Engineer: The target is a cupin type-1 domain-containing protein from Halobacteria: MATFSTPAIGGADGQAYRFLDTLAYVRVPGTATDGRLSVVDLRMREGHTTPMHVHEDADEAFHVLEGELTAHRPDGTNTVTAGESVVLPRGEPHAVVVESQARAVVSTTPAGFDEFVTAVGEPTDDETVPTEPPSEAAIGRVEELGPEHGISIRGPPPRP

The starting binder is this nanobody: QVQLQESGGGLVQAGGSLKLSCTASGLSISDYSMGWFRQIARKKREFVASISSDGSSINYLDSVKGRFIISRDDAKNTLYLQMNSLKPEDTAVYYCAAGPGKTLRPGDWWIYYWGQGTQVTVSS

A model of the two together, with the target as the first chain:
């Protein structure tokens, strides 16, 4: 039996980012996986929404640890709670609506979402979940930086 | 808890008028751009009109320009849409929306809060 085990990457005390109106941690940076995978831990307020958007180059999987969220896609909706997951394929528009304060782990393949989070987000020592919608400045950064990270805005958020 | 509540929808004959209201609770609309969107059956929700927080920037969907008038009364925490010369194609559910204070324009997709919606039906 092999005695080698894969070392843990990141930790509970990793750098927090204020990413729009979420609290985010990069748990597995793309650099740790040669660009193949990244993992971001998101804490989201009740009522957090995204616009309808596309990730052109990466698939996303949300694994919900706490609370409840709904993924909106062109062909329907999936409401998921703790212990459940949803896949949001590349090239397909989607939006997320958080129904109750939630925590989810977001895996992307290939990596890149981790770099988007750190580019748009601001490092913070305040580990409370934001309670207000995103600032105009944060929205501006998403609009400026989204295209170079393969993110295209396609429509307004769905009505909760 | 934030709530936007529309009223004033209903059935009206083509050529008629309606005035929609949207009253906010749990926020002061003075801090927000406000707007109206509508959802026509089996279509995506579309922008209708917006007004910036200070009232200096107003935008309209081309097809409603000259017929619809958006206004806000921040003291009453209420947004309005006066709809004149209504056409059957204006039939939709109309939604109030609140977004960033300076920049809610056609094609801006950042909405912080949505209203409940009110039905407008224009009969020929």
């Amino acid at each position: 039996m092999a005695t080698f085990s894969t070392p843990a990457i990141g930790g509970a005390d990793g750098q927090a980012y204020r990413f729009l109106d979420t609290l985010a941690y990069v748990r597995v940076p793309g650099t740790a996986t040669d660009g193949r995978l990244s993992v971001v831990d998101l804490r989201m307020r009740e009522g957090h929404t995204t616009p309808m958007h596309v990730h052109e180059d990466a698939d996303e999987a949300f694994h919900v640890l706490e609370g409840e969220l709904t993924a909106h896609r062109p062909d329907g909706t999936n409401t998921v709670t703790a212990g459940e997951s949803v896949v949001l394929p590349r090239g397909e528009p989607h939006a997320v609506v958080v129904e109750s304060q939630a925590r989810a782990v977001v895996s992307t393949t290939p990596a890149g979402f981790d770099e988007f989070v750190t580019a748009v987000g601001e490092p913070t020592d305040d580990e409370t979940v934001p309670t207000e919608p995103p600032s105009e400045a944060a929205i501006g950064r998403v609009e400026e930086l989204g295209p170079e990270h393969g993110i295209s805005i396609r429509g307004p958020p769905p009505r909760p | 808890q934030v709530q936007l509540q529309e009223s004033g929808g209903g059935l009206v004959q083509a050529g008629g008028s309606l005035k929609l209201s949207c009253t906010a609770s749990g926020l002061s609309i003075s801090d927000y751009s406000m707007g109206w969107f509508r959802q026509i059956a089996r279509k995506k929700r579309e922008f209708v009109a917006s007004i910036s927080s200070d009232g200096s920037s107003i935008n309209y969907l081309d097809s409603v320009k000259g017929r619809f008038i958006i206004s806000r009364d921040d003291a009453k925490n209420t947004l309005y849409l006066q709809m004149n010369s209504l056409k059957p194609e204006d039939t939709a559910v109309y939604y109030c929306a609140a977004g960033p204070g300076k920049t809610l324009r056609p094609g801006d997709w950042w909405i912080y809060y949505w209203g409940q919606g009110t039905q407008v039906t224009v009969s020929s």

Analyst: All structures and binding outcomes here are computed predictions, untested by experiment.

Engineer: Numbering sequentially along each chain, the first round swaps binder Thr103 to Val, in CDR3. Is that better, worse or a tie?

Analyst: Worse, by prediction. Thr103 has no steady contact with the target, yet with Val the binder cannot be placed confidently. The swap replaces a hydroxyl with a methyl, which might disturb the loop's shape, but the contacts don't explain the result.

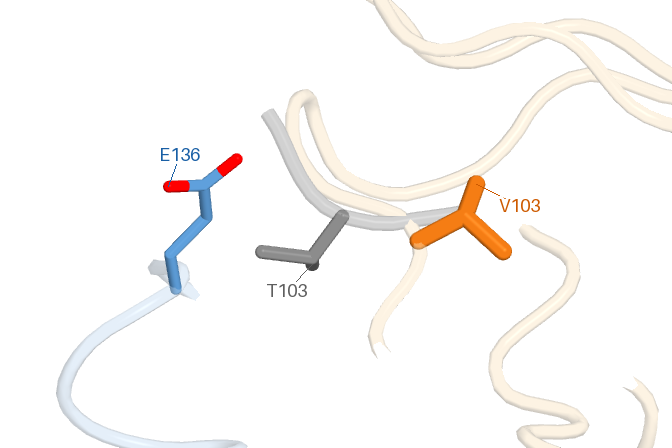
Binder Thr103 to Val is shown with target Glu136, with the old side chain gray, the new one orange and the target blue. The close-ups each come from a single predicted structure, whose polar contacts are dashed; the discussion ignores those that don't recur across predictions.

Engineer: Is swapping Pro100 to Asn and Trp109 to Phe, both in CDR3, likely to hurt the interaction?

Analyst: Yes, it is predicted to hurt. Binder Pro100 rests against target Glu136, and Trp109 covers target Ile153, Gly155 and Pro156. The variant has no reliable pose. Asn frees the backbone and Phe offers a smaller ring, but their effects can't be separated.

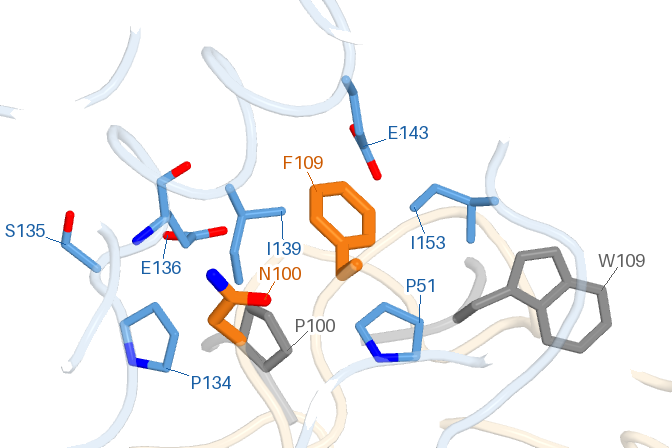
Binder Pro100 to Asn and Trp109 to Phe are overlaid on the earlier pose, near target Glu136, Ile139 and Ile153.

Engineer: Would binder Trp109 to Tyr with Tyr112 to Lys be a gain or a loss?

Analyst: A predicted loss. Tyr112, also in CDR3, lies against target Pro133, Pro134 and Ile139 and hydrogen-bonds to the Pro134 backbone. After the swaps, no convincing arrangement emerges. Aromatic rings stack well on prolines, so a flexible, charged Lys may be a poor substitute, though the change at 109 could also contribute.

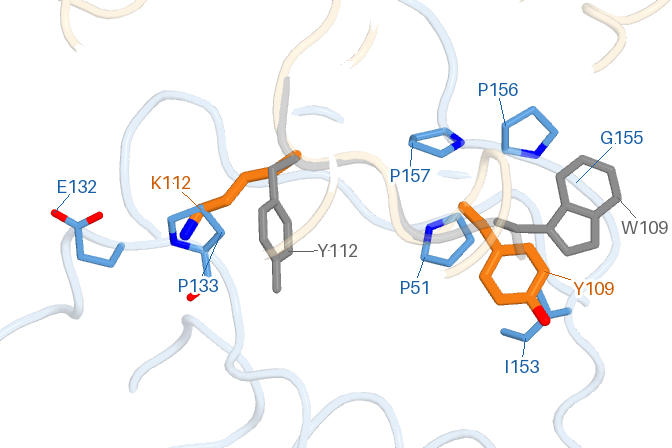
Binder Trp109 to Tyr and Tyr112 to Lys are overlaid on the earlier pose, near target Pro133, Ile153 and Pro156.

Engineer: How would you tag Gly101 to Lys plus Tyr113 to Arg in CDR3: better, worse or tie?

Analyst: Worse, as modelled. Binder Gly101 only grazes target Glu136, while Tyr113 leans on target Pro133. Positive charges might seem suited to the target's nearby glutamates, but the variant's placement is uncertain. Losing either glycine's flexibility or the ring against proline could be responsible.

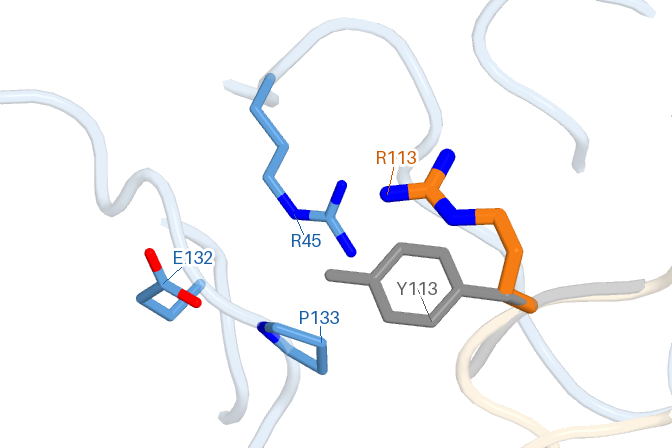
Binder Tyr113 to Arg is overlaid on the earlier pose, with target Arg45, Glu132 and Pro133.

Engineer: Would the interaction suffer from Trp109 to Ile and Trp110 to Leu in CDR3?

Analyst: Yes, it is expected to. Binder Trp110 sits against a hydrophobic patch of target Leu20, Pro51, Ile139 and Val142, and hydrogen-bonds to target Glu143. With both tryptophans gone, there is no dependable fit. Ile and Leu remain hydrophobic but are smaller, and their side chains cannot hydrogen-bond. This round doesn't isolate either swap.

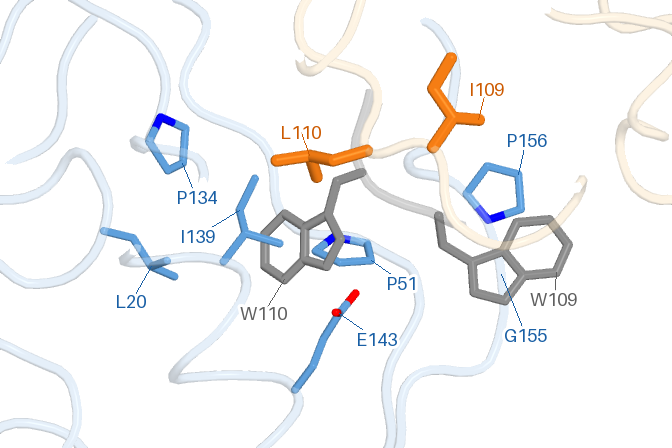
Binder Trp109 to Ile and Trp110 to Leu are overlaid on the earlier pose, near target Pro51, Ile139, Glu143 and Pro156.

Engineer: Is binder Trp109 to Tyr with Tyr113 to Pro a gain or a loss?

Analyst: A loss, in the prediction. The starting rings meet target Ile153, Gly155 and Pro156 from position 109, and target Pro133 from 113. The variant's contacts can't be assigned with confidence. Pro removes a ring and restricts the backbone, which may distort CDR3, but Tyr109 could share the blame.

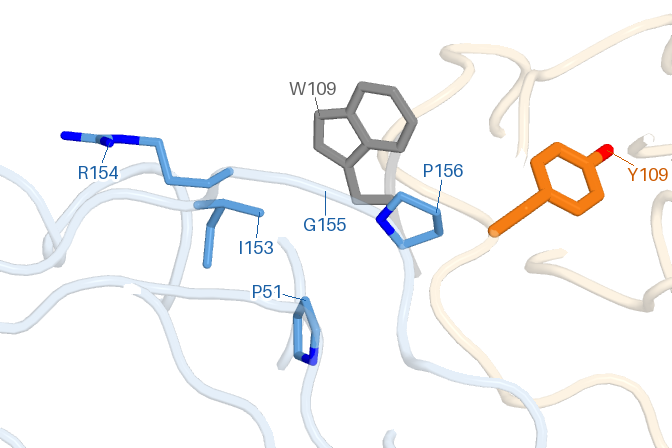
Binder Trp109 to Tyr is overlaid on the earlier pose, beside target Ile153, Gly155 and Pro156.

Engineer: Better, worse or tie for binder Tyr112 to Arg alone?

Analyst: Predicted to be worse. Tyr112's packing and hydrogen bond around target Pro134 give way to an uncertain pose, and here a single swap is responsible. Arg can donate hydrogen bonds too, so that ability alone seems insufficient on this proline-rich surface.

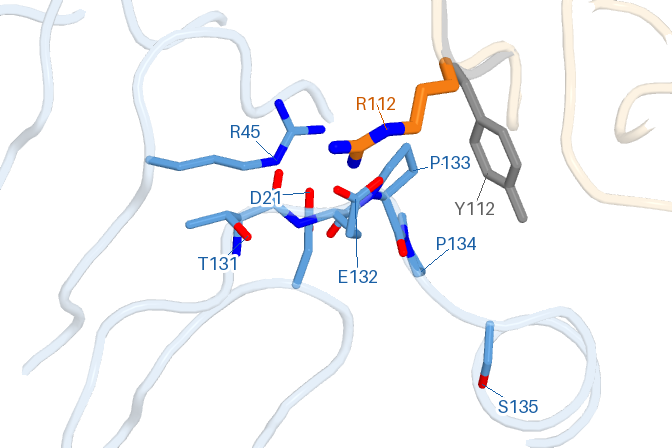
Binder Tyr112 to Arg is overlaid on the earlier pose, with target Glu132, Pro133 and Pro134.

Engineer: Is binder Gly101 to Tyr likely to harm binding?

Analyst: Yes, the prediction says so. Gly101 makes only glancing contact with target Glu136, and with Tyr the binder finds no clear position. A bulky ring may not fit, or the loop may need a bend that glycine allows. So faint a contact can't settle the cause.

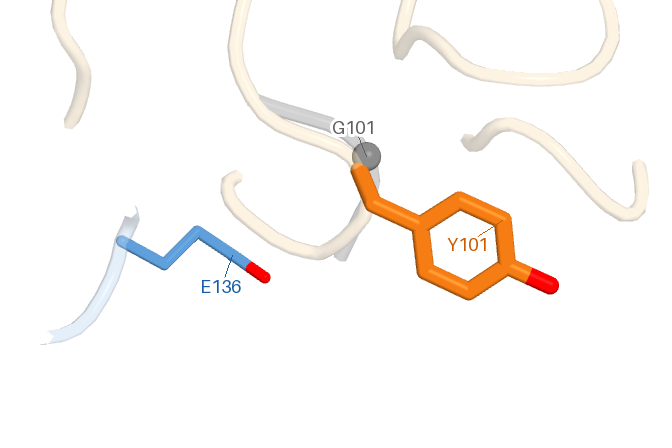
Binder Gly101 to Tyr is overlaid on the earlier pose, beside target Glu136.

Engineer: Would binder Tyr112 to Leu bring a gain or a loss?

Analyst: A computed loss. Leu keeps hydrophobic character but lacks the ring that meets target Pro133 and Pro134, and has no hydroxyl to offer their backbone. No trustworthy pose results. Taken with Arg, this suggests the site prefers tyrosine's combination of a flat face and a polar tip.

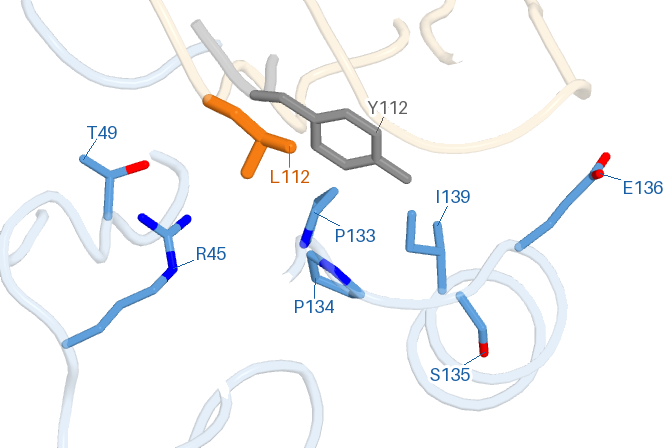
Binder Tyr112 to Leu is shown with target Pro133, Pro134 and Ile139.

Engineer: Which tag fits Trp109 to Ser with Ile111 to Trp in CDR3: better, worse or tie?

Analyst: Worse, as predicted, so the starting sequence remains the best design so far. Binder Ile111 touches target Pro157, next to the stretch that Trp109 covers. The variant can't be positioned reliably. Moving bulk from 109 to 111 might crowd that proline, though neither swap is tested alone.

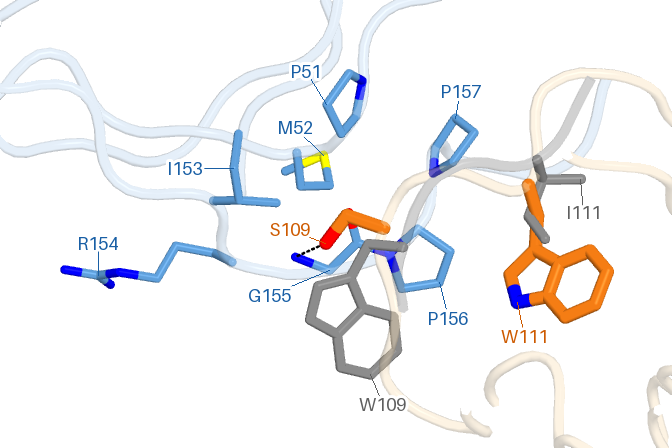
Binder Trp109 to Ser and Ile111 to Trp are shown with target Ile153, Gly155, Pro156 and Pro157.

Engineer: Are Asp108 to Glu and Trp109 to Glu, in CDR3, likely to hurt the interaction?

Analyst: No, they are predicted to help. Binder Asp108 sits close to target Glu143, a like charge, whereas Glu108 has no steady target contact. Glu109 still meets target Pro156, though it gives up tryptophan's contacts with Ile153 and Gly155. Relief of charge repulsion is a plausible reason, but neither swap can take sole credit. Position 109 evidently can do without a ring. Both swaps carry forward in the best design so far.

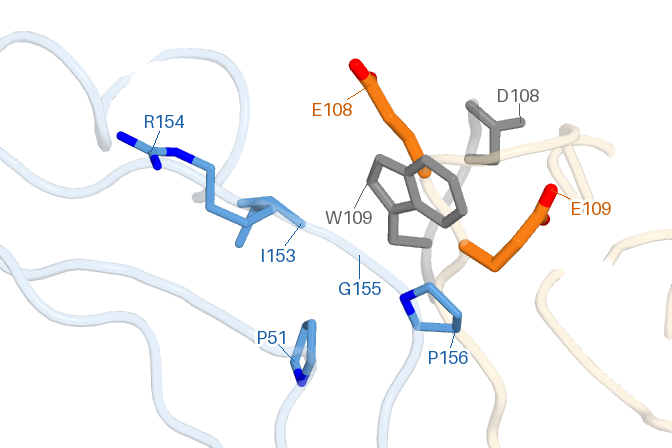
Binder Asp108 to Glu and Trp109 to Glu are shown with target Ile153, Arg154, Gly155 and Pro156.

Engineer: On that design, would binder Pro100 to Gly be a gain or a loss?

Analyst: A large predicted gain. Pro100 presses on target Glu136 and Ile139 in that design, while Gly only brushes those residues and Pro134. The pose shifts and brings in CDR1: binder Asp31 forms a backbone-to-backbone hydrogen bond with target Glu136, and binder Tyr32 lies against target Pro133 and hydrogen-bonds to its backbone.

In exchange, binder Gly101 and Lys102 lose their backbone hydrogen bonds to Glu136, and framework Tyr95 leaves target Arg159. Removing the rigid proline ring probably lets the binder settle differently. With Gly100 added, this becomes the best design so far.

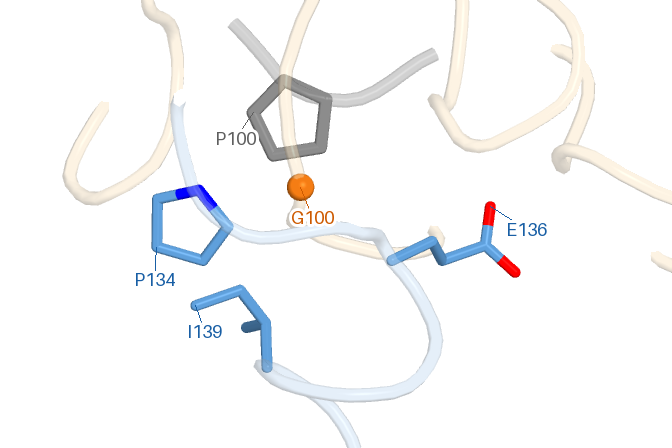
Binder Pro100 to Gly is shown with target Pro134, Glu136 and Ile139.

Engineer: Is binder Tyr32 to Phe with Trp110 to His better, worse or a tie?

Analyst: Far worse, by prediction. Phe lacks the hydroxyl for bonding to the backbone of target Pro133. His is smaller and more polar than Trp110, which now nestles against target Pro51, Ile139, Val142 and Ile153. The variant has no credible pose, and either change could account for that.

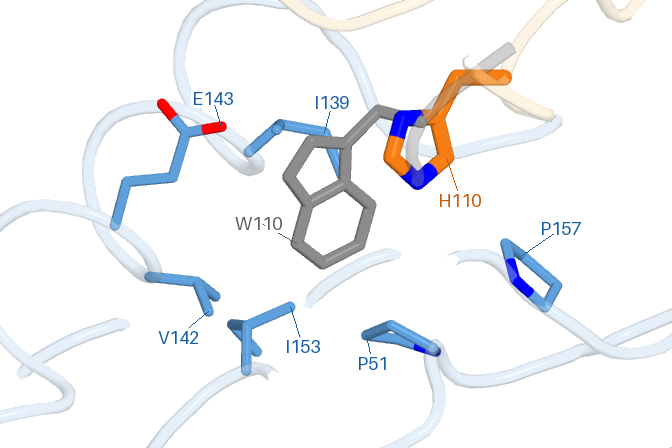
Binder Trp110 to His is shown with target Pro51, Ile139, Val142, Glu143 and Ile153.

Engineer: Is binder Tyr32 to Gln, by itself, likely to weaken binding?

Analyst: Yes, the predicted damage is large. Tyr32 rests on target Pro133 and Ser135 as well as bonding to the backbone, and with Gln the binder's placement becomes doubtful. Gln can donate a hydrogen bond, so the ring's shape and reach probably matter.

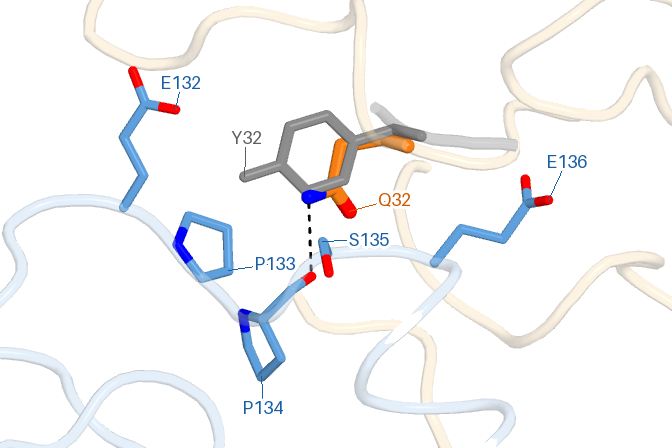
Binder Tyr32 to Gln is shown with target Pro133, Ser135 and Glu136.

Engineer: Gain or loss for binder Gly100 to Asn?

Analyst: A large loss, as computed. Gly100 just skims target Pro134, Glu136 and Ile139, and Asn leaves no well-defined complex. Since Gly outperforms both Pro and Asn, merely removing proline seems insufficient. The fit may depend on having no side chain here, or on glycine's backbone freedom.

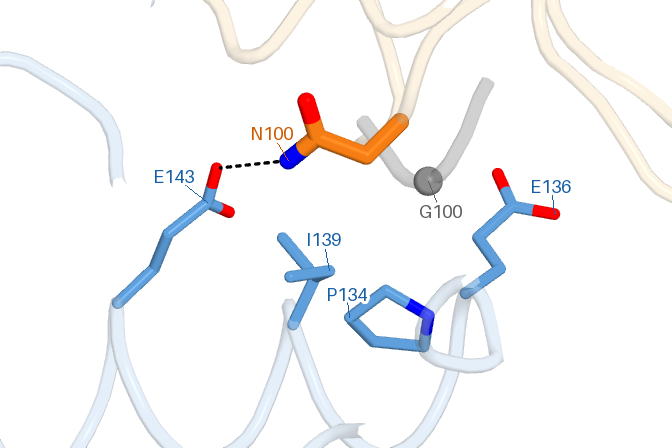
Binder Gly100 to Asn is shown with target Pro134, Glu136, Ile139 and Glu143.

Engineer: How does binder Trp110 to Leu alone rate: better, worse or tie?

Analyst: Far worse in the prediction. Trp110 spans the hydrophobic patch around target Ile139 and Val142 while hydrogen-bonding to target Glu143. With Leu, the binder has no secure placement. Hydrophobicity alone appears inadequate, and the broad ring, its NH group or both probably matter.

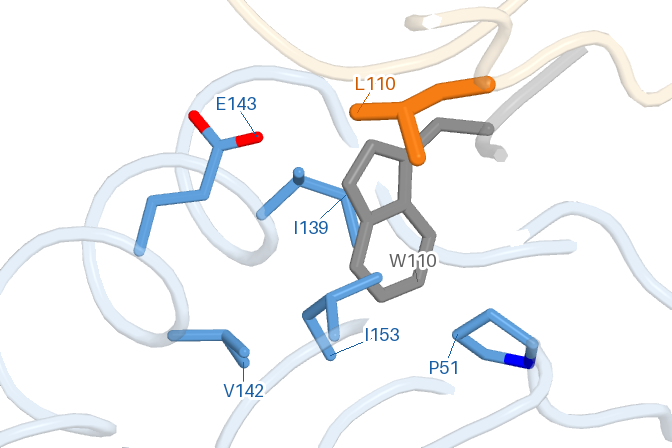
Binder Trp110 to Leu is overlaid on the earlier pose, with target Pro51, Ile139, Val142, Glu143 and Ile153.

Engineer: Which design comes out best overall?

Analyst: The one carrying Pro100 to Gly, Asp108 to Glu and Trp109 to Glu. It is predicted to be far better than the start, although confidence in its interface is only moderate. Its sequence is: QVQLQESGGGLVQAGGSLKLSCTASGLSISDYSMGWFRQIARKKREFVASISSDGSSINYLDSVKGRFIISRDDAKNTLYLQMNSLKPEDTAVYYCAAGGGKTLRPGEEWIYYWGQGTQVTVSS

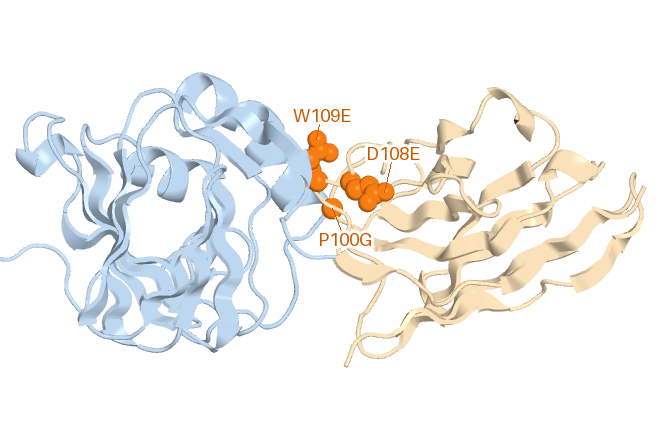
The whole final complex is shown with the target pale blue, the binder pale orange and the side chains that differ from the start as orange spheres.

Engineer: What does this target want from a binder?

Analyst: The predictions favor aromatic rings on its proline-rich loop and neighboring hydrophobic patch. Binder Tyr32 and Tyr112 combine packing with hydrogen bonds to the backbone of target Pro133 and Pro134, respectively, and Tyr113 also rests on Pro133. Binder Trp110 covers target Pro51, Ile139, Val142 and Ile153 while bonding to Glu143. Target Glu136 finds hydrogen-bond partners in binder Ser33, Ser53 and the Asp31 backbone, though no round tests those positions.

They also favor Gly at binder 100, and Glu at 108 and 109 as a pair, with Glu109 ending up against target Ile153 and Gly155. Keeping acidic side chains away from target Glu143 may help, although binder Asp54 remains near target Glu136, so a like charge can be tolerated.

The predictions argue against trading the rings at binder 32, 110 or 112 for nonaromatic side chains, or adding bulk at 100 or 101. Even a residue with no steady contact, such as binder Thr103, may not be safe to change.